# Shaping a minibinder against an algal mannosidase

The target was alpha-1,2-mannosidase from the alga Emiliania huxleyi. Its site was a largely helical surface, with hydrophobic side chains bordered by charged ones.

Target sequence: MLAAAAAVAGALPPMPDSLAEAANAVREEGRSTWAAYYKHARGFDSLRPLSHRGVNDWGSVGMMAIDCLDTLWLMNLTAEFKQARSIVEEIDYTPAGREARSVSTFEMTIRGLGGLLSAHALSGDRLFLRKAEQLGEALNTAFVPGRFPLPSVSLKKPGAGLPPLTSRLNDAL

The starting 82-residue minibinder: GISLEDALKELAKAALEIRLQALKKAAEMVNNPDDDDDDEDKKIIKRLLKILFRMYKESGIGGEIKELFKESPSFRKIIFSS

A model of the two together, with the target as the first chain:
């Protein structure tokens, strides 16, 4: 869990009486953090901590829910995992459900696709695989063979929202 | 406030390492020779993992990923060239 992950990263909380107490303290911090998001920004990409408002700064994909799924699962925060699942279930990641604006290819791939695939691997829940496939189809259009991936991609019009051809092929032409 | 934002940042850092371990297991499962290669879900997972790890490789964190996955030869064969 977070204590185990912190141990892998080489940063352990000082002064736990036992490993179990350290893990529980980290787990309760995760629960509190999720509860604030769910209360104030449920369904939004992120929570602005000072104003306690939700903001859709990652294309309105419910990024916080996606990004937390695997952590919530591993911390055994079952009620919170179900809340995150319900948020993801309600969001349509196919082009029909997407906004026209482009999103960061890097962030959407690492956090969005990675979070959904991880949640599927841990839980076995096919919902996350289907959502990952929807998202992945759009993301794939940013990956040009032999070139660095395009920095942005449109989830509504994959390929159409990419930079002009001269920008995409500048290094190849 | 600030402590809430800091807690979210620490969870995100730990979550990356947790996420990579979960994805390593997914890659190992997809390449398990005991499983049917015609499984539609495995085909989808394998394709999506290639997209994901292409981005990790291109992002400059590939060295940290390679270190975390050095114990998984089948994953490294798919995702990283030595």
């Amino acid at each position: 869990m977070l204590a185990a992950a912190a141990a892998v990263a080489g940063a352990l909380p000082p002064m736990p009486d036992s490993l179990a107490e350290a893990a529980n303290a980290v787990r309760e911090e995760g629960r509190s953090t999720w509860a604030a998001y769910y209360k104030h920004a449920r369904g939004f990409d992120s929570l602005r901590p000072l104003s306690h408002r939700g903001v859709n700064d990652w294309g309105s994909v419910g990024m916080m829910a996606i990004d937390c799924l695997d952590t919530l699962w591993l911390m055994n925060l079952t009620a919170e995992f179900k809340q995150a699942r319900s948020i993801v279930e309600e969001i349509d990641y196919t082009p029909a459900g997407r906004e026209a604006r482009s999103v960061s290819t890097f962030e959407m791939t690492i956090r969005g696709l990675g979070g959904l695939l991880s949640a599927h691997a841990l839980s076995g829940d096919r919902l996350f695989l289907r959502k990952a496939e929807q998202l992945g189809e759009a993301l794939n259009t940013a990956f040009v063979p032999g070139r660095f991936p395009l920095p942005s991609v449109s989830l509504k019009k994959p390929g159409a929202g990419l930079p002009p051809l001269t920008s995409r092929l500048n290094d190849a032409l | 406030g600030i402590s809430l934002e800091d807690a979210l940042k620490e969870l995100a850092k730990a979550a990356l390492e947790i996420r990579l371990q979960a994805l390593k297991k997914a890659a190992e499962m997809v390449n398990n020779p005991d499983d049917d290669d015609d499984d539609e879900d495995k085909k989808i997972i394998k394709r999506l993992l290639k997209i994901l790890f292409r981005m990790y490789k291109e992002s400059g964190i590939g060295g940290e990923i390679k270190e975390l996955f050095k114990e998984s030869p089948s994953f490294r064969k798919i995702i990283f060239s030595s």

The binder met this surface with its first and second helices. Each trial altered the binder and was compared with the baseline, the best design up to then. All structures and outcomes here came from computational prediction, not laboratory measurement.

## Trial 1: L48Y, M55L, Y56M

We began on the second helix, where L48 lay against target L113, L117, A132 and E133, M55 against a patch including F106 and P149, and Y56 against I110. The variant came out far behind in the prediction. Y48 hydrogen-bonded to target E137 but left L117 and A132, while L55 lost T105 and P149. The new bond may not have repaid the lost packing.

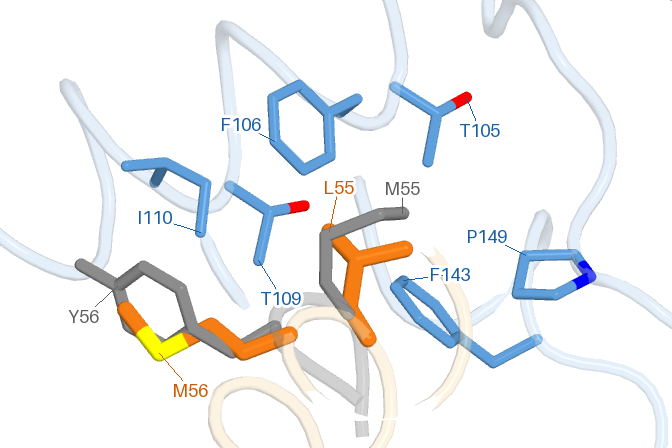
M55L and Y56M beside target F106, I110 and P149, with old side chains gray, new ones orange and target residues blue. Here and below, any dashes link polar atoms that lie close in one sampled model; the text counts only contacts that most of the models share.

## Trial 2: A22N, L48N, E58D

Binder A22 rested on target S118 and L122, L48 on the L113/L117 patch, and E58 on F148 and P149. Predicted binding was greatly reduced. Both asparagines found hydrogen bonds, but D58 lost target F148 and the binder shifted. Polar N48 probably suited its greasy surroundings poorly.

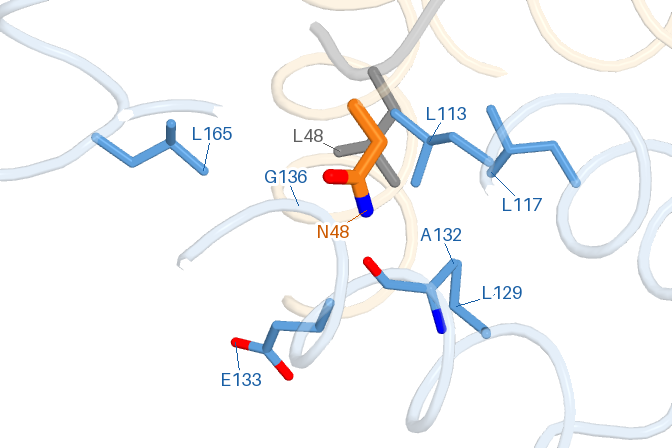
L48N among target L113, L117 and A132.

## Trial 3: E5K, I18L, L23A

On the first helix, E5 had no stable partner, I18 touched target L74, and L23 touched L117. This design was far inferior by the score. L18 added target D70 and L122, but A23 lost contact and the binder moved. Trimming the leucine may have left a gap.

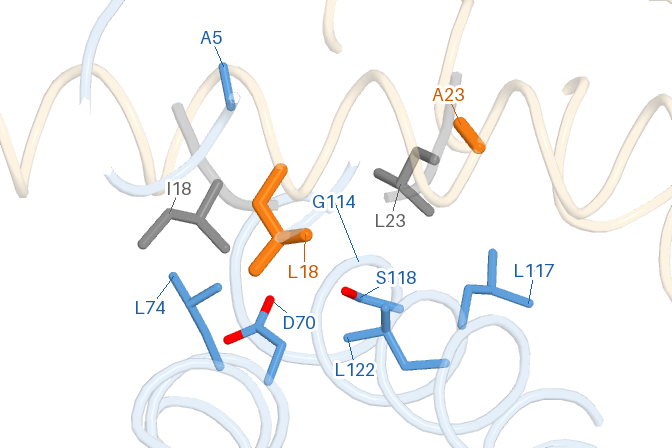
I18L and L23A near target D70, L74, L117 and L122.

## Trial 4: L4K, R19Y, M29K

Binder L4 and M29 made no lasting contacts, whereas R19 formed salt bridges with target D67 and D70. The result was expected to be a much stronger binder, and became the baseline. Y19 packed on target I110 and G114 and hydrogen-bonded to the I110 backbone. As the binder resettled, K4 met target E29, and nearby binder residues engaged A25, V26 and E29. That broader packing plausibly outweighed the lost salt bridges, though no substitution could take sole credit.

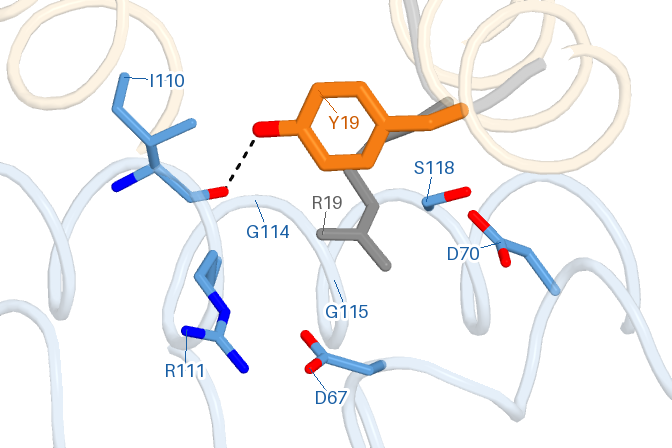
R19Y with target D67, D70, I110 and G114.

## Trial 5: E58S

Binder E58 now leaned on target P149. With serine there, predicted binding fell sharply. S58 still touched P149 and added F148, but the binder shifted and its N-terminal region lost contacts with target A25, V26 and E29. The damage may therefore have arisen far from the substitution.

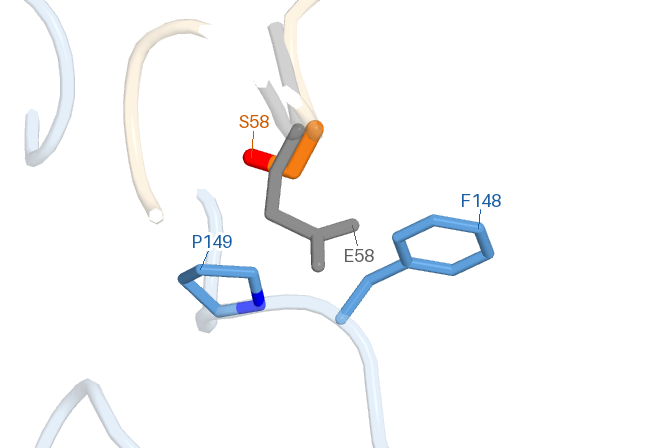
E58S beside target F148 and P149.

## Trial 6: I51M

Binder I51 sat among target L113, G136, N140 and F143. Predicted binding was essentially unchanged, so isoleucine stayed. Methionine gave up L113 and N140 but reached L139, apparently a fair exchange for another flexible hydrophobic fit.

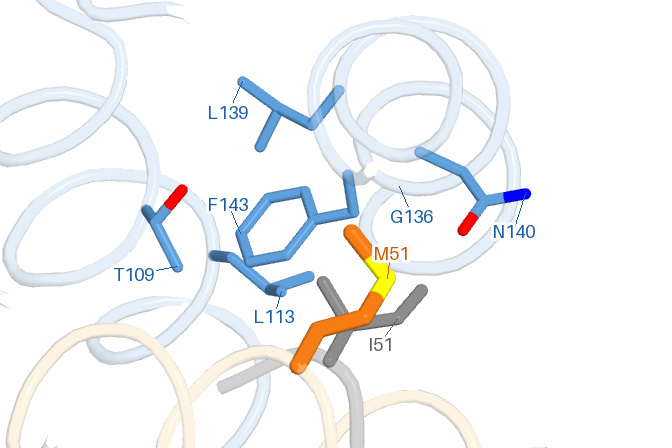
I51M amid target L113, G136, L139 and F143.

## Trial 7: E17D, A26E, I45V

Binder E17 had no regular partner, A26 grazed target A121, and I45 packed against H120 and L129. The trio finished far behind in the prediction. E26 hydrogen-bonded to target H120, but the shorter V45 no longer reached it. Contacts with target A25, V26 and E29 also slipped, possibly the greater cost.

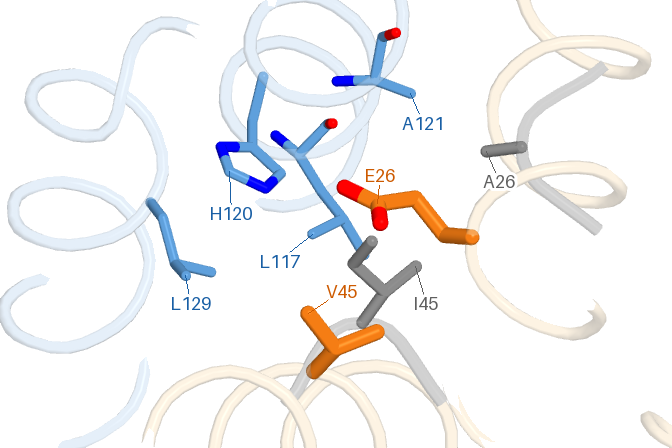
I45V and A26E near target H120, A121 and L129.

## Trial 8: Y19Q, I45K, L48K

Here Y19 lay against target I110 and G114, I45 against H120 and L129, and L48 against L113 and L117. The variant was expected to be a far weaker binder, and could not be placed reliably. Burying lysines against leucines was a likely problem, since charges pay heavily for leaving water.

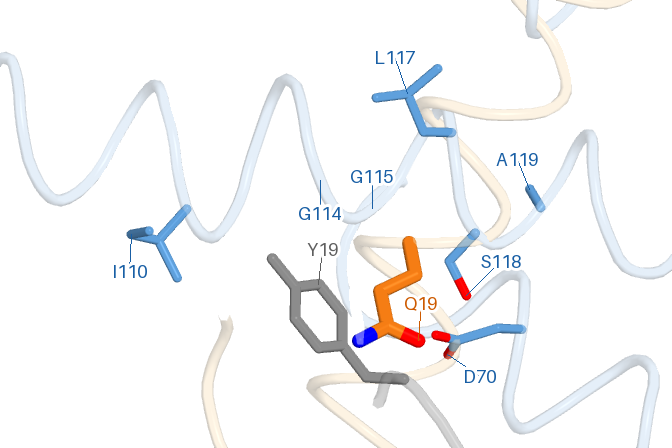
Y19Q, superimposed on the baseline's pose, near target I110 and G114.

## Trial 9: E17K

Binder E17 had no persistent contact with the target. Reversing its charge improved predicted binding, and K17 entered the baseline. The lysine only brushed target A6, while binder L52 gained L113, binder I65 gained I110, and other contacts faded. These changes offered no clear explanation.

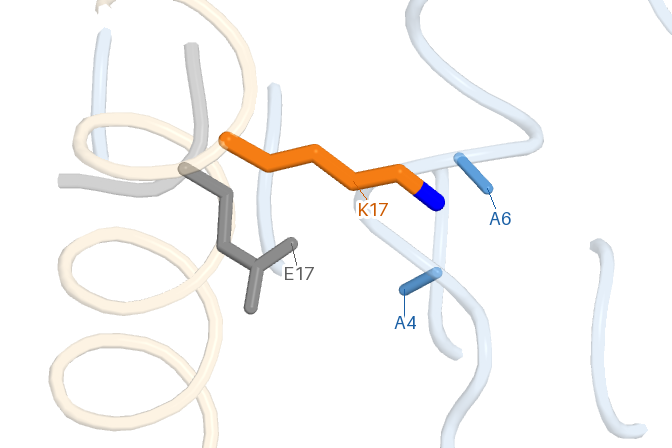
E17K near target A4 and A6.

## Trial 10: L11Q, M55I, S59W

Binder L11 nestled against target V26, G30 and M75, M55 against T105, F106, T109 and F143, and S59 against F106. By the score, the variant was greatly inferior. No dependable binding mode emerged. Glutamine may have spoiled a hydrophobic contact, or tryptophan crowded target F106.

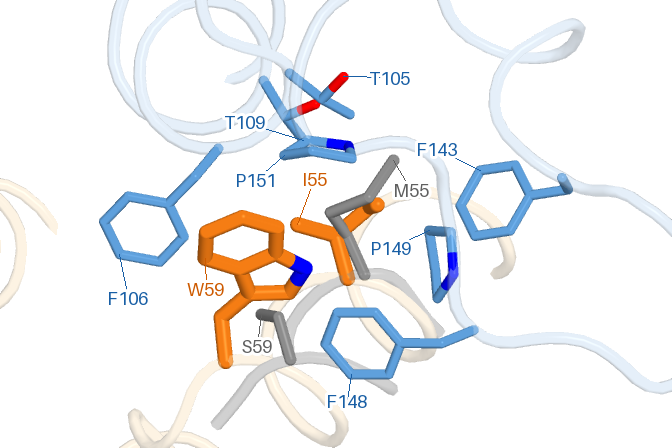
M55I and S59W by target F106, T109 and F143.

## Trial 11: A7S, E10S, E64Y

Binder A7 packed against target V26 and E29, while E10 skimmed L2, A5 and V26, and E64 skimmed I110. The prediction put this design far behind. Y64 settled onto target I110, but the serines only grazed V26, and binder I2 and L8 lost A25 and E29. Loosening that end probably cost more than tyrosine added.

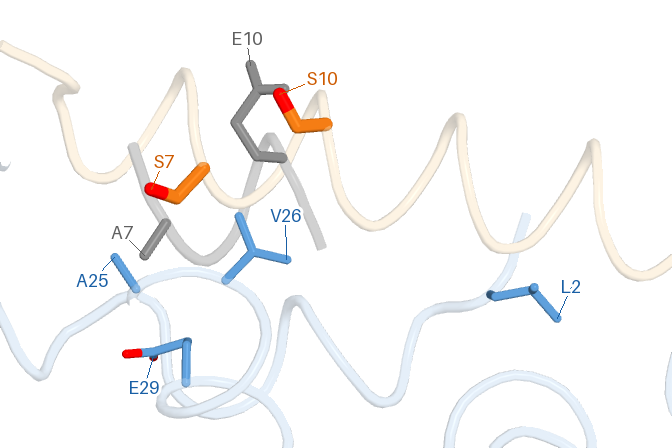
A7S and E10S near target V26 and E29.

## Trial 12: I51V, E58Q, G62N

Binder I51 contacted target L113, G136 and N140, E58 contacted P149, and G62 lightly touched I110. Predicted binding dropped steeply. V51 traded G136 and N140 for F143, L165 and L169, Q58 kept P149, and N62 reached F106. The contacts did not account for so large a loss.

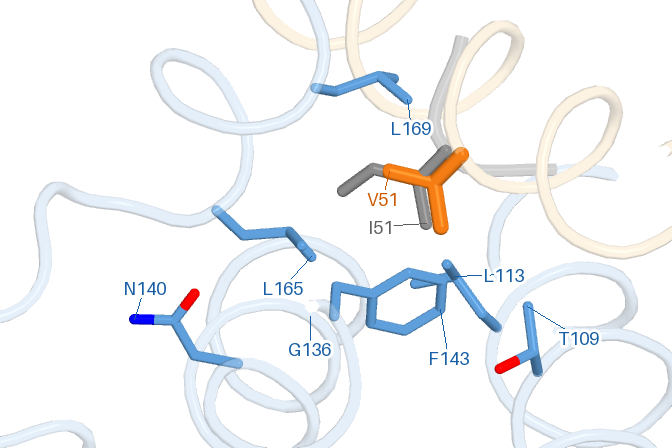
I51V among target L113, F143, L165 and L169.

## Trial 13: A14G, I44L, L48F

Binder A14 touched target A5, I44 touched L129 and E133, and L48 still occupied the L113/L117 patch. A much weaker binder was predicted, with no trustworthy placement. Phenylalanine may have been too bulky, and glycine may have loosened the first helix.

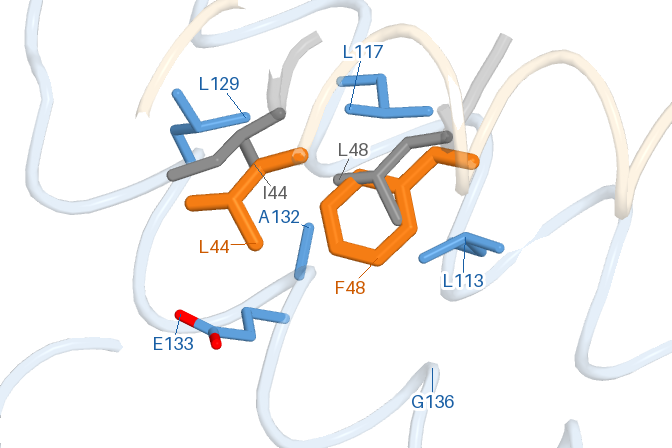
L48F and I44L beside target L113, L117, L129 and E133.

## Trial 14: I2M, A22G, L49M

Binder I2 lay on target A25, binder A22 on S118 and L122, and L49 just reached L117. The variant came out ahead in the prediction and became the baseline. M2 spread across target A22, A25 and V26, while G22 and M49 made only glancing contacts. Binder Y19 gained target G115, and L23 gained G114. Methionine's reach or a closer approach allowed by glycine could have helped.

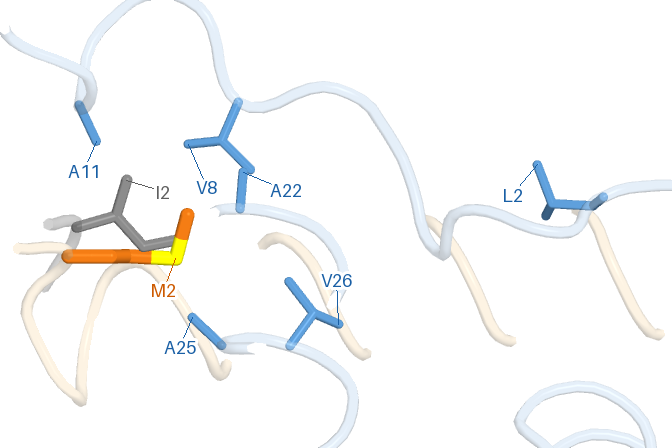
I2M against target A22, A25 and V26.

## Trial 15: L52I

Binder L52 covered target T109, L113, G114 and L117. Its isomer came out about level in the prediction, and leucine was retained. I52 kept only T109 and L113, suggesting some tolerance for hydrophobic shape here.

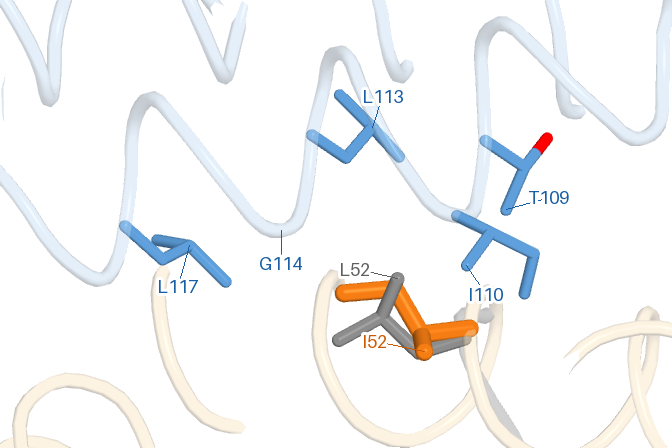
L52I near target T109, L113, G114 and L117.

## Trial 16: K4Y, L11H, I51Y

Binder K4 formed a salt bridge with target E29, L11 packed on V26, E29, G30 and M75, and I51 on L113, G136 and F143. Predicted binding was much reduced. Y4 lost contact, H11 merely brushed the target, and Y51 left G136 and F143. The binder shifted and M2 lost target A22 and A25, so its N-terminal grip had probably weakened.

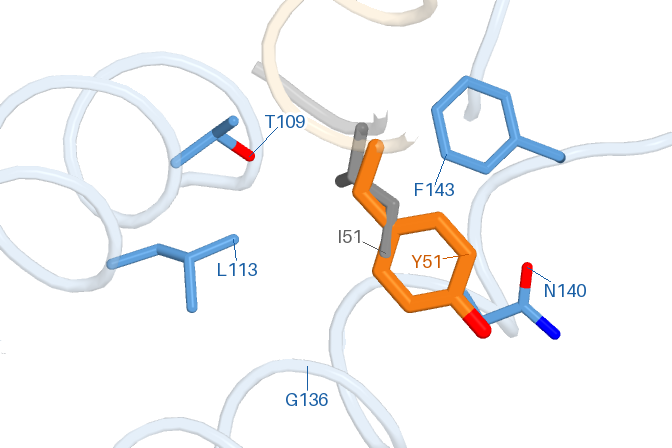
I51Y with target L113, N140 and F143.

## Trial 17: D6E, I51M, M55A

Binder D6 had no consistent partner, I51 met target L113, G136 and F143, and M55 spanned T105, F106, T109, F143 and P149. The design was roughly equal by the score and was not adopted. A55 held only T109, I110 and F143, but M51 added L139 and N140, and binder R54 hydrogen-bonded to the backbone of V144 and R147. Those gains may have offset the smaller side chain.

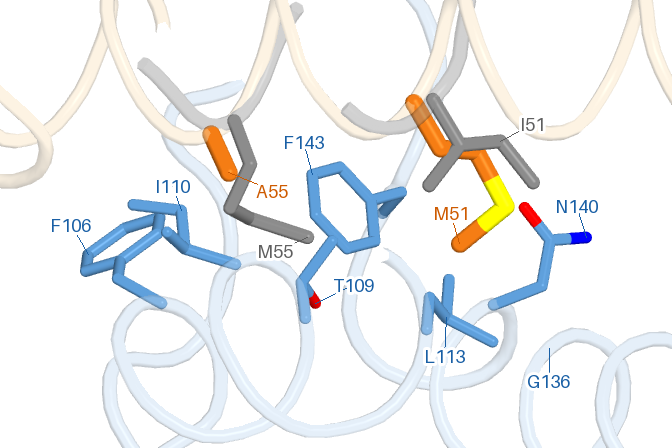
I51M and M55A near target T109, I110, L113 and F143.

## What this target wants

The best design carried I2M, L4K, E17K, R19Y, A22G, M29K and L49M. It was far superior to the start by the score, with a confidently predicted interface.

Its sequence: GMSKEDALKELAKAALKIYLQGLKKAAEKVNNPDDDDDDEDKKIIKRLMKILFRMYKESGIGGEIKELFKESPSFRKIIFSS

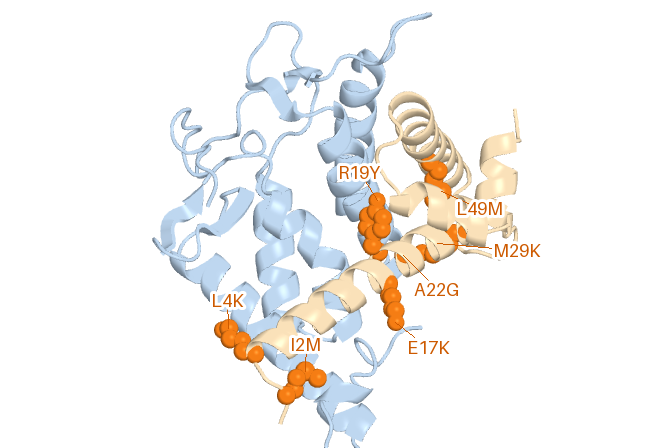
The final complex, with the target pale blue, the binder pale orange and side chains differing from the start as orange spheres.

The predictions favored a hydrophobic second-helix face, with binder positions 44, 45, 48, 51, 52 and 55 covering target T109, L113, L117, L129 and F143. At its edge, binder D41 and R47 paired with target R126 and E133. Leucine looked safest at 48: every variant replacing it fared far worse, though each carried other substitutions. Position 51 accepted methionine, 52 accepted isoleucine, and 55 tolerated alanine alongside M51.

On the first helix, the predictions favored Y19 and L23 against the target's surface around G114. They also favored an N-terminal grip, with binder M2, K4 and L11 around target A25, V26 and E29. Among the retained substitutions, only lysine at 17 was shown to help on its own.

The predictions argued against replacing binder E58, against polar residues at 11, 45 or 48, and against trading hydrophobic packing for a new hydrogen bond.